# Fitting a minibinder to the CinA C-terminal domain

The surface covered by this binder is built mainly from helices of the target, with neighboring strands and loops, and it mixes nonpolar side chains with charged ones. The target is the CinA C-terminal domain from Oxalobacteraceae, and the binder is a 78-residue minibinder.

Target sequence: MKIVTAESCTAGLIASTLAEPPGCGSWLESAYVTYSEDAKMEALDVSEDTIEQYGLTSEEVACAMAEGALKTAKANLALATTGVAGPSAGDGDVPVGTVCLAWTFKCDNGFRHFSETAHFDGDRNQVRQAATEFALKRVPHYHQKLLTTLTVS

Starting binder: MKLDIEDTEKGEYKMMFYENADDVEPVLEATFPESLMLQAIGIILNYFLEGVEKKEENPNFDMAKQMKDAENEVRKLQ

Predicted structure:
């Protein structure tokens, strides 16, 4: 299984963490860091309508970022994060510490999206670290859930 | 097979591996402190994802041993 990341608030920390273990074969295919709205649209093909309808910090934008990464990279799984690490509040009414995450798998017949909205305490770097840990620890969970779904269908 | 990674509320994380998804008891479990979470999760996921790929290629691949090797590597951090 090859992984691509589509990171906003975590700013490459997911990819860096995946690449850290020594002596392991790399299964990290590529990583995209898209801080701005324009970067999400240009690099990951996130539609302007999706951003306008749901906001930058939304599960819908996280899923769109993940799908855009999978359409560009030769990977089977995308991890996406978009959120408000602080210290300033984000777009609209979204509280600091809010991170939307996506785990999107590329399947023979399209994409399978899983997403969550999480709220983390602490300063900017604590939020980024917590979001990274959350994203990574949920990979086995959603992989198993995907396999159960594919077996039934 | 199933792999769960859970917060224990004592500033620790627990990895639990089950041979069958419906099993009540894990065949392997390990605990590591939150301060090592990024390093430990990188090791655990690398072994898990490698093992999934090998299991697809060979259904007789010993996934429990793969995850035991992951546990041993995590213990070296502590």
């Amino acid at each position: 299984m090859k992984i691509v990341t589509a990171e906003s608030c975590t700013a490459g920390l997911i990819a860096s963490t995946l690449a850290e273990p020594p002596g392991c074969g790399s299964w990290l295919e590529s990583a995209y860091v898209t801080y701005s709205e324009d970067a999400k649209m240009e690099a990951l093909d996130v539609s302007e309508d999706t951003i306008e309808q749901y906001g930058l910090t939304s599960e819908e934008v996280a899923c769109a970022m993940a799908e855009g990464a999978l359409k560009t990279a030769k990977a089977n799984l995308a991890l996406a994060t978009t959120g408000v690490a602080g210290p300033s509040a984000g777009d609209g009414d979204v509280p600091v510490g809010t991170v939307c995450l996506a785990w999107t798998f590329k399947c023979d017949n399209g994409f399978r999206h899983f997403s969550e909205t999480a709220h983390f305490d602490g300063d900017r770097n604590q939020v980024r670290q917590a979001a990274t840990e959350f994203a990574l620890k949920r990979v086995p969970h959603y992989h198993q859930k995907l396999l159960t779904t594919l077996t039934v269908s | 097979m199933k792999l769960d990674i859970e917060d224990t509320e004592k500033g620790e994380y627990k990895m639990m591996f089950y041979e069958n998804a419906d099993d009540v008891e894990p065949v392997l479990e390990a605990t590591f402190p939150e301060s090592l979470m990024l390093q430990a999760i990188g090791i655990i996921l690398n072994y898990f994802l490698e093992g999934v790929e090998k299991k697809e290629e060979n259904p007789n691949f010993d996934m429990a041993k793969q995850m035991k090797d992951a546990e041993n590597e995590v213990r070296k951090l502590q």

At the start, the binder's first helix lies against target residues including W27, E133, L136 and H143, while its first strand meets target K137 and P140. Each step edits the incumbent, the best design so far, and is judged against it. All structures and outcomes here are computed predictions, untested by experiment.

## Step 1: V52→Y

In predicted binding, the V52→Y variant is essentially unchanged. Binder V52, in the first helix, rests against target H143. Tyrosine keeps that contact and extends to target L147, but the added reach brings no evident benefit. The starting design remains the incumbent.

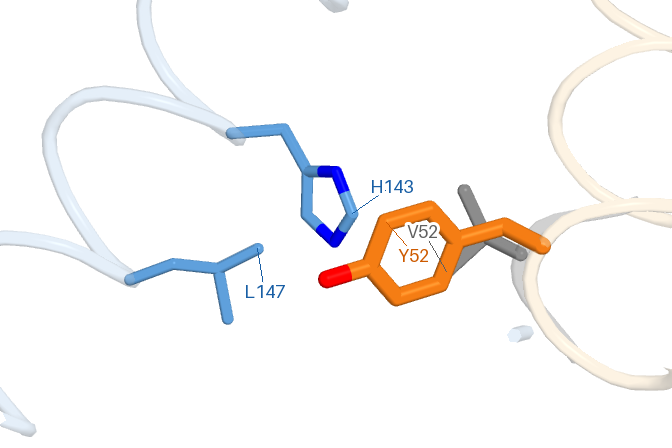
V52→Y beside target H143 and L147, with the old side chain in gray, the new one in orange and target residues in blue. Only one of the repeated predictions is pictured each time, with dashes for its possible hydrogen bonds; only those that persist from model to model count as bonds in the text.

## Step 2: D7→E + N46→D

The computed verdict on D7→E + N46→D is unfavorable. In the incumbent, strand residue D7 only grazes target K137, while helix residue N46 lies against target W27 and hydrogen-bonds to it. The variant cannot be placed reliably on the target. A negative charge beside the tryptophan may be costly, but neither edit is tested alone, and both are dropped.

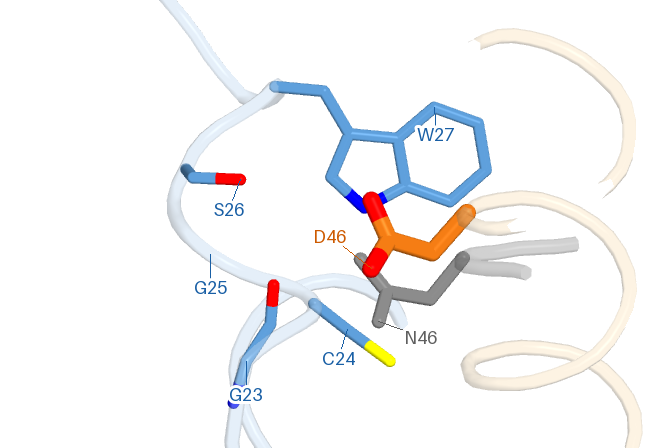
N46→D with the target segment from G23 to W27.

## Step 3: I41→Y

In this binder, I41→Y is predicted to reduce binding. Helix residue I41 sits against target L136 and K137, whereas the tyrosine variant has no dependable bound arrangement. A large ring with a polar tip plausibly fits poorly in a space occupied by an aliphatic side chain. The incumbent stands.

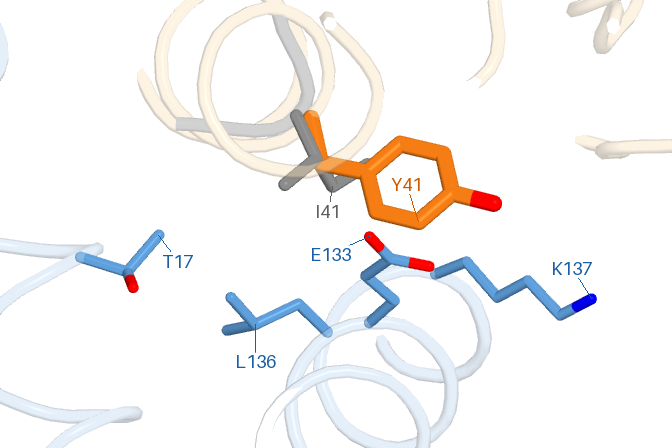
I41→Y, with the variant overlaid on the earlier design's pose, near target T17, E133, L136 and K137.

## Step 4: I41→L + N46→G

The I41→L + N46→G change greatly helps predicted binding. Binder position 41 trades contact with target L136 for E133 and keeps K137. Glycine at 46 gives up the hydrogen bond to target W27 and scarcely reaches that residue. Elsewhere, binder L38 gains target L13, and binder L49 settles against target M1, forming a hydrogen bond between the backbones.

Removing the side chain at 46 may let the helix seat better along its length, although the credit cannot be divided between the edits. The variant becomes the incumbent, carrying both forward.

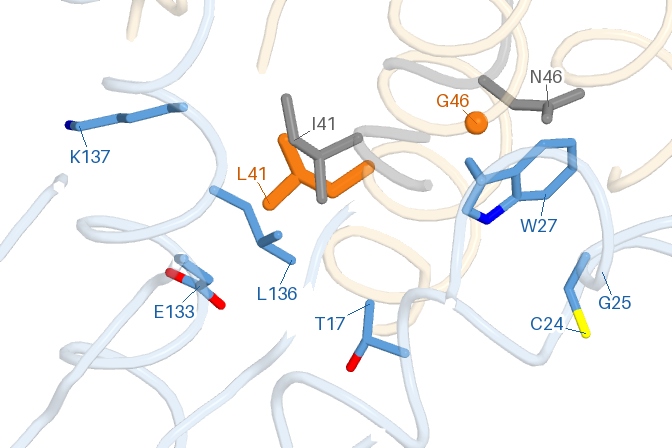
I41→L + N46→G among target residues including T17, W27, E133, L136 and K137.

## Step 5: Y13→L

Modelled binding of the Y13→L variant is greatly improved. Binder Y13, in the second strand, has no persistent target contact, and leucine only brushes target K137. The larger changes are in the first strand: binder D7 forms a salt bridge with target K137, binder I5 reaches target P140, and binder K2 meets target Q144.

The smaller residue may allow that strand to settle onto the target, apparently outweighing the contacts lost by binder L38 with target L13 and binder F48 with target P140. The edit joins the incumbent.

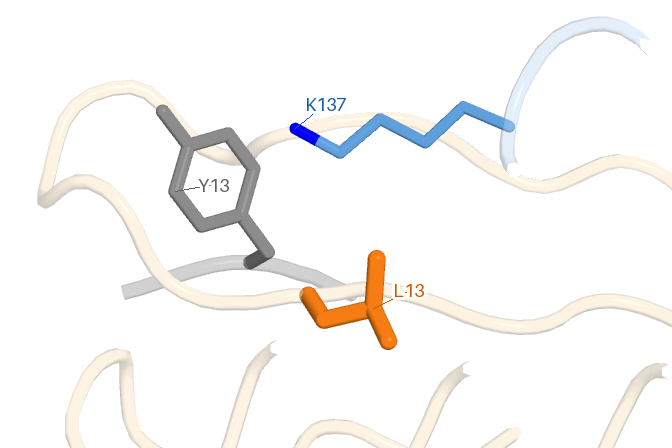
Y13→L near target K137, with the old binder overlaid on the new pose.

## Step 6: K2→R + M37→K

For K2→R + M37→K, the predicted effect on binding is neutral. Arginine at strand position 2 loosens the contact with target Q144. In the helix, M37 lies against target E133 and K137, while lysine keeps only E133 and forms a salt bridge with it. That pairing may merely repay the lost packing and the cost of shedding water, or the edits may offset each other. Neither is kept.

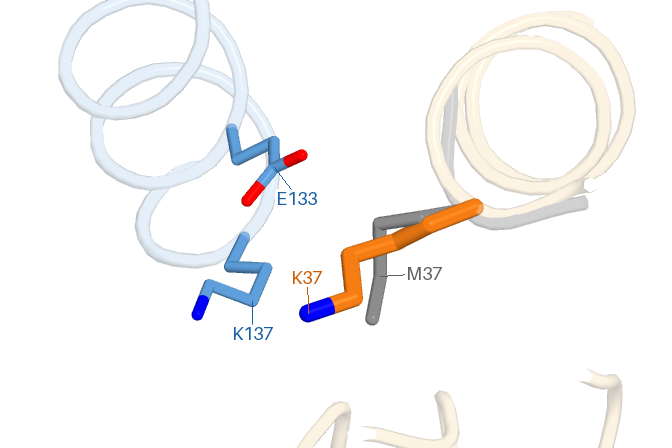
M37→K beside target E133 and K137.

## Step 7: M1→V

At the binder's N-terminus, M1→V is expected to reduce binding. Both side chains make only glancing contact with target Q144. Farther away, binder V52 loses target M1 and binder Q39 gains target E20. The local contacts do not explain the result, and methionine stays.

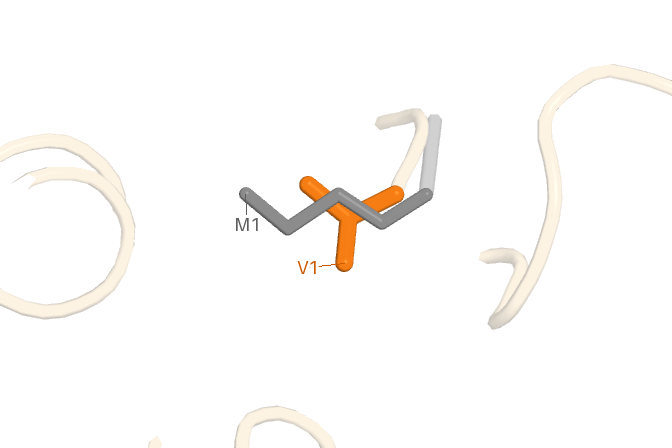
M1→V in the binder, with no target residue near enough to be drawn.

## Step 8: M37→H

The M37→H change hurts predicted binding. Flexible methionine can follow the nonpolar stems of target E133 and K137, but histidine hardly reaches the former and loses the latter. Its shorter, more polar ring seems a poor substitute and, unlike lysine in step 6, makes no salt bridge in return. The incumbent keeps M37.

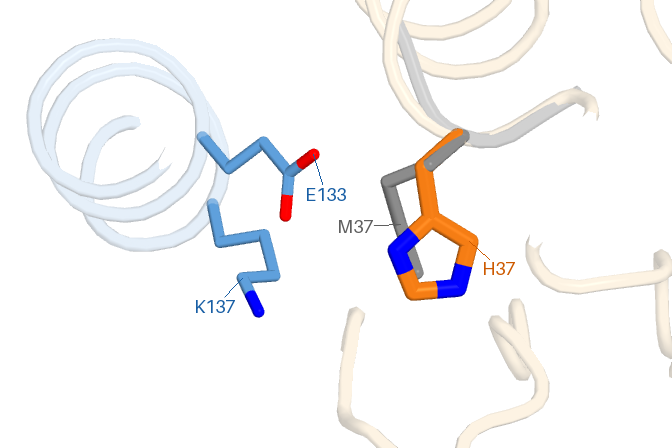
M37→H beside target E133 and K137.

## Step 9: L3→Y + Y47→F

In computed binding, the L3→Y + Y47→F variant is severely impaired. Tyrosine at strand position 3 keeps leucine's contact with target P140 and adds packing and a hydrogen bond at target K137, the bond going to its backbone. Phenylalanine at helix position 47 loses a faint contact with target W27.

The first-strand contacts gained in step 5 all disappear, including the salt bridge from binder D7. A bulky Y3 may displace the strand, though the edit at 47 could also contribute. Both are discarded.

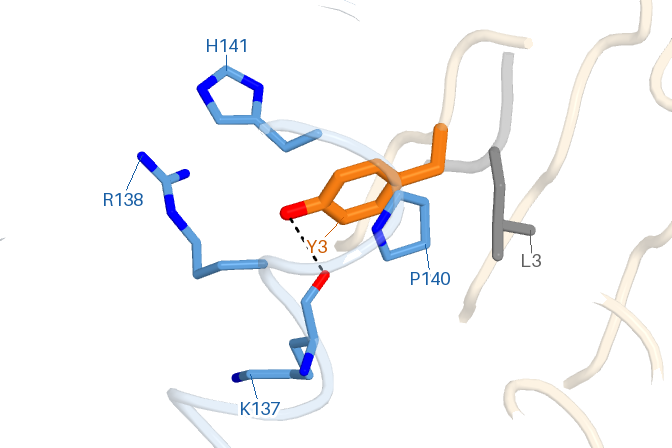
L3→Y near target K137, R138, P140 and H141, with the old binder overlaid on the new pose.

## Step 10: F48→V + E53→P

The prediction for F48→V + E53→P is strongly unfavorable. Binder F48 leans on target H143, and binder E53 skims target M1, K2 and S26. Neither replacement holds a lasting contact, and the first strand again loses its gains from step 5. Valine has less reach than phenylalanine, and proline lacks the amide hydrogen used in helical bonding, so either could unsettle this end of the helix. The incumbent stands.

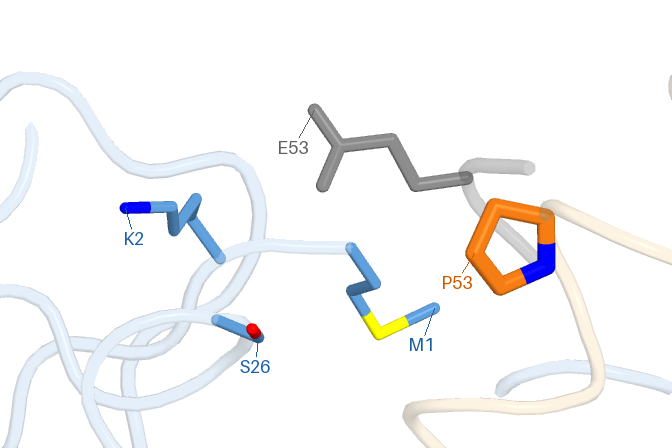
E53→P near target M1, K2 and S26.

## Step 11: L45→I

In this binder, L45→I boosts predicted binding. Helix residue L45 sits against target L136, V139 and P140. Isoleucine retains these and adds target L18, while binder F48 regains target P140. Because the two side chains are isomers, the gain probably comes from shape: branching nearer the backbone appears to suit this nonpolar patch. The variant becomes the incumbent.

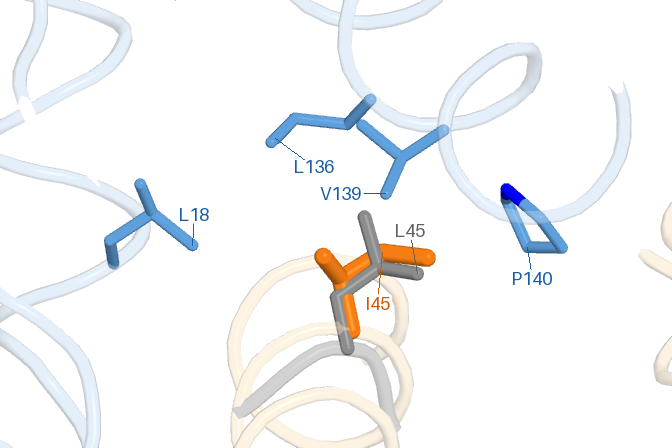
L45→I among target L18, L136, V139 and P140.

## Step 12: Y47→H

The Y47→H change is about neutral for modelled binding. Binder Y47 now rests on target W27, and histidine makes much lighter contact. Meanwhile, binder E53 gains a hydrogen bond to the backbone of target M1. The effects may cancel, or the ring contact may matter little. Y47 is retained.

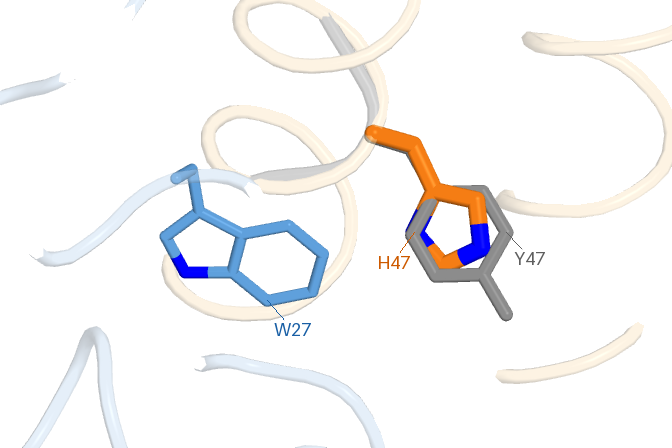
Y47→H beside target W27.

## Step 13: F48→N

Predicted binding of the F48→N variant is impaired. The binder's phenylalanine covers target P140 and H143, both good partners for an aromatic face. Small, polar asparagine keeps neither contact, and binder I5 also loses target K137. Together with valine in step 10, this suggests that position 48 needs a large nonpolar group. The edit is dropped.

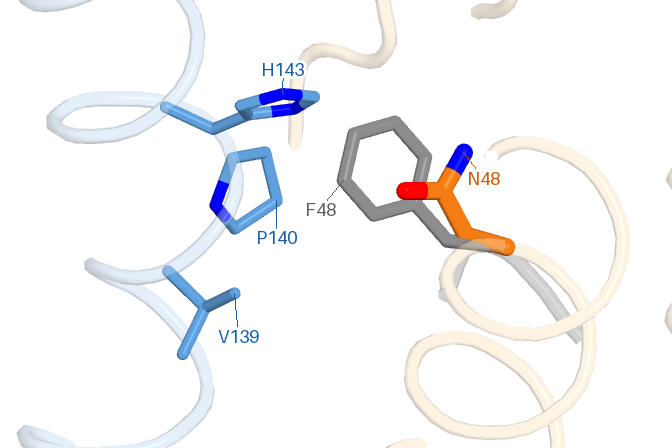
F48→N near target V139, P140 and H143.

## Step 14: L49→F

The computed call on L49→F is unfavorable. Binder L49 nestles among target M1, I3 and W27. Phenylalanine keeps the first two and reaches target L77 and V139, but it loses W27 and the backbone hydrogen bond to target M1. The ring may hold the backbones apart, a cost its new contacts seem unable to cover. Leucine stays.

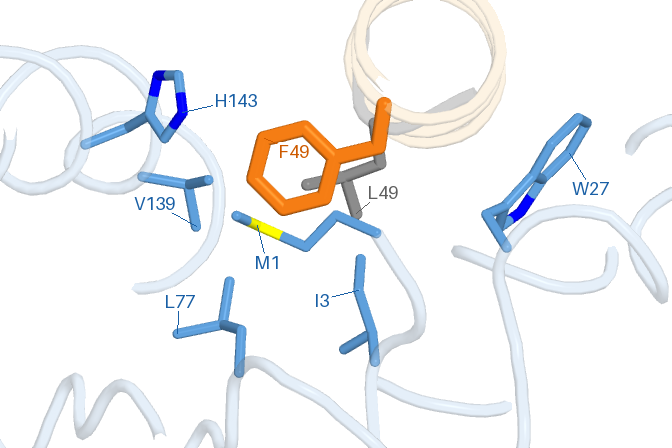
L49→F among target M1, I3, W27, L77, V139 and H143.

## Step 15: L13→E

In the binder's second strand, L13→E is predicted to reduce binding. Although glutamate might seem a natural partner for target K137, it loses even leucine's marginal contact. Binder D7 also loses its salt bridge, and binder I5 leaves target P140. The same interactions are missing with tyrosine at 13, suggesting that leucine acts by positioning the first strand. The incumbent keeps it.

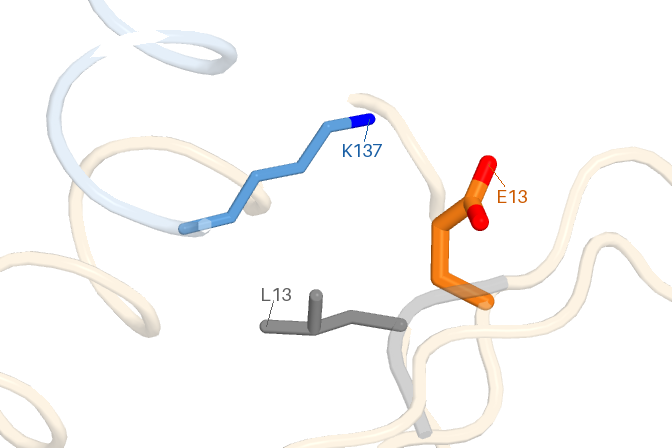
L13→E near target K137.

## Step 16: G46→F

The G46→F change badly hurts predicted binding. Glycine makes only slight contact with target L18 and W27, whereas phenylalanine presses on target P21, G23, C24 and W27. Along the helix, binder Y47 loses target W27, and binder L49 loses target I3 and its backbone bond to target M1. The ring probably wedges the helix out of position. G46 is retained.

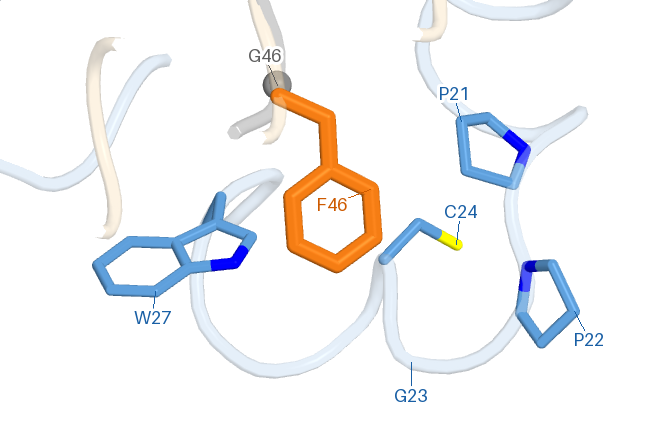
G46→F beside target P21, P22, G23, C24 and W27.

## Step 17: L41→F + G46→N

In modelled binding, the L41→F + G46→N variant is severely impaired. Binder F41 touches target E133, L136 and K137, just as leucine does. Unlike glycine, N46 hydrogen-bonds to the backbone of target L18 and W27 and lies against P21 and W27. However, binder L38 loses target T17, binder I45 loses target V139, and binder I5 loses target P140. Added bulk at either site could shift the helix, and neither edit is kept.

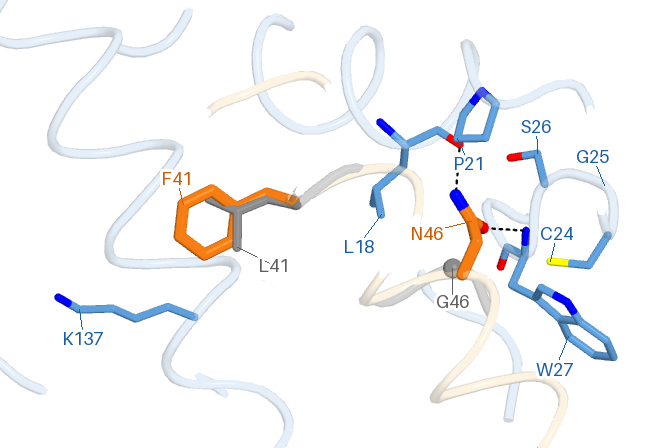
L41→F + G46→N with target residues including L18, P21, W27 and K137.

## What the target asks of a binder

The best design is the incumbent from step 11, carrying Y13→L + I41→L + L45→I + N46→G. Its predicted binding is far better than that of the start, and its interface is modelled with confidence.

Final binder: MKLDIEDTEKGELKMMFYENADDVEPVLEATFPESLMLQALGIIIGYFLEGVEKKEENPNFDMAKQMKDAENEVRKLQ

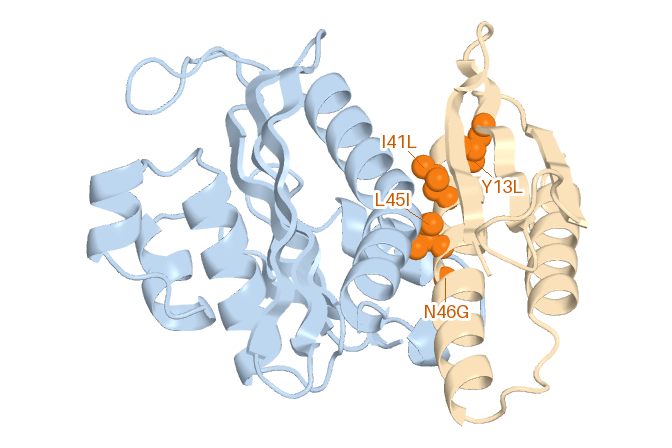
The final complex, with the target in pale blue, the binder in pale orange and side chains that differ from the start as orange spheres.

The predictions favor a helix with a closely fitted nonpolar face. Binder M37, L38 and L41 cover the region around target E133 and K137, and a branched I45 fits among target L18, L136, V139 and P140. An aromatic residue at binder position 48 spans target P140 and H143, while leucine at 49 meets target I3 and W27 and allows a backbone bond to target M1. Glycine is preferred at 46, apparently because it leaves room near target W27.

Beside the helix, the models favor aliphatic residues at binder positions 3 and 5 against target P140, aspartate at 7 paired with target K137, and leucine at 13 in apparent support. Binder positions 47 and 52 tolerate histidine and tyrosine, respectively.

The predictions disfavor aromatic bulk at binder positions 41, 46 and 49, histidine at 37, a small residue at 48, and tyrosine or glutamate at 13. Tyrosine at 3 and proline at 53 are suspect, though seen only in paired edits. Overall, they favor side chains that keep the helix and strand seated together over those that add a local contact at the expense of that fit.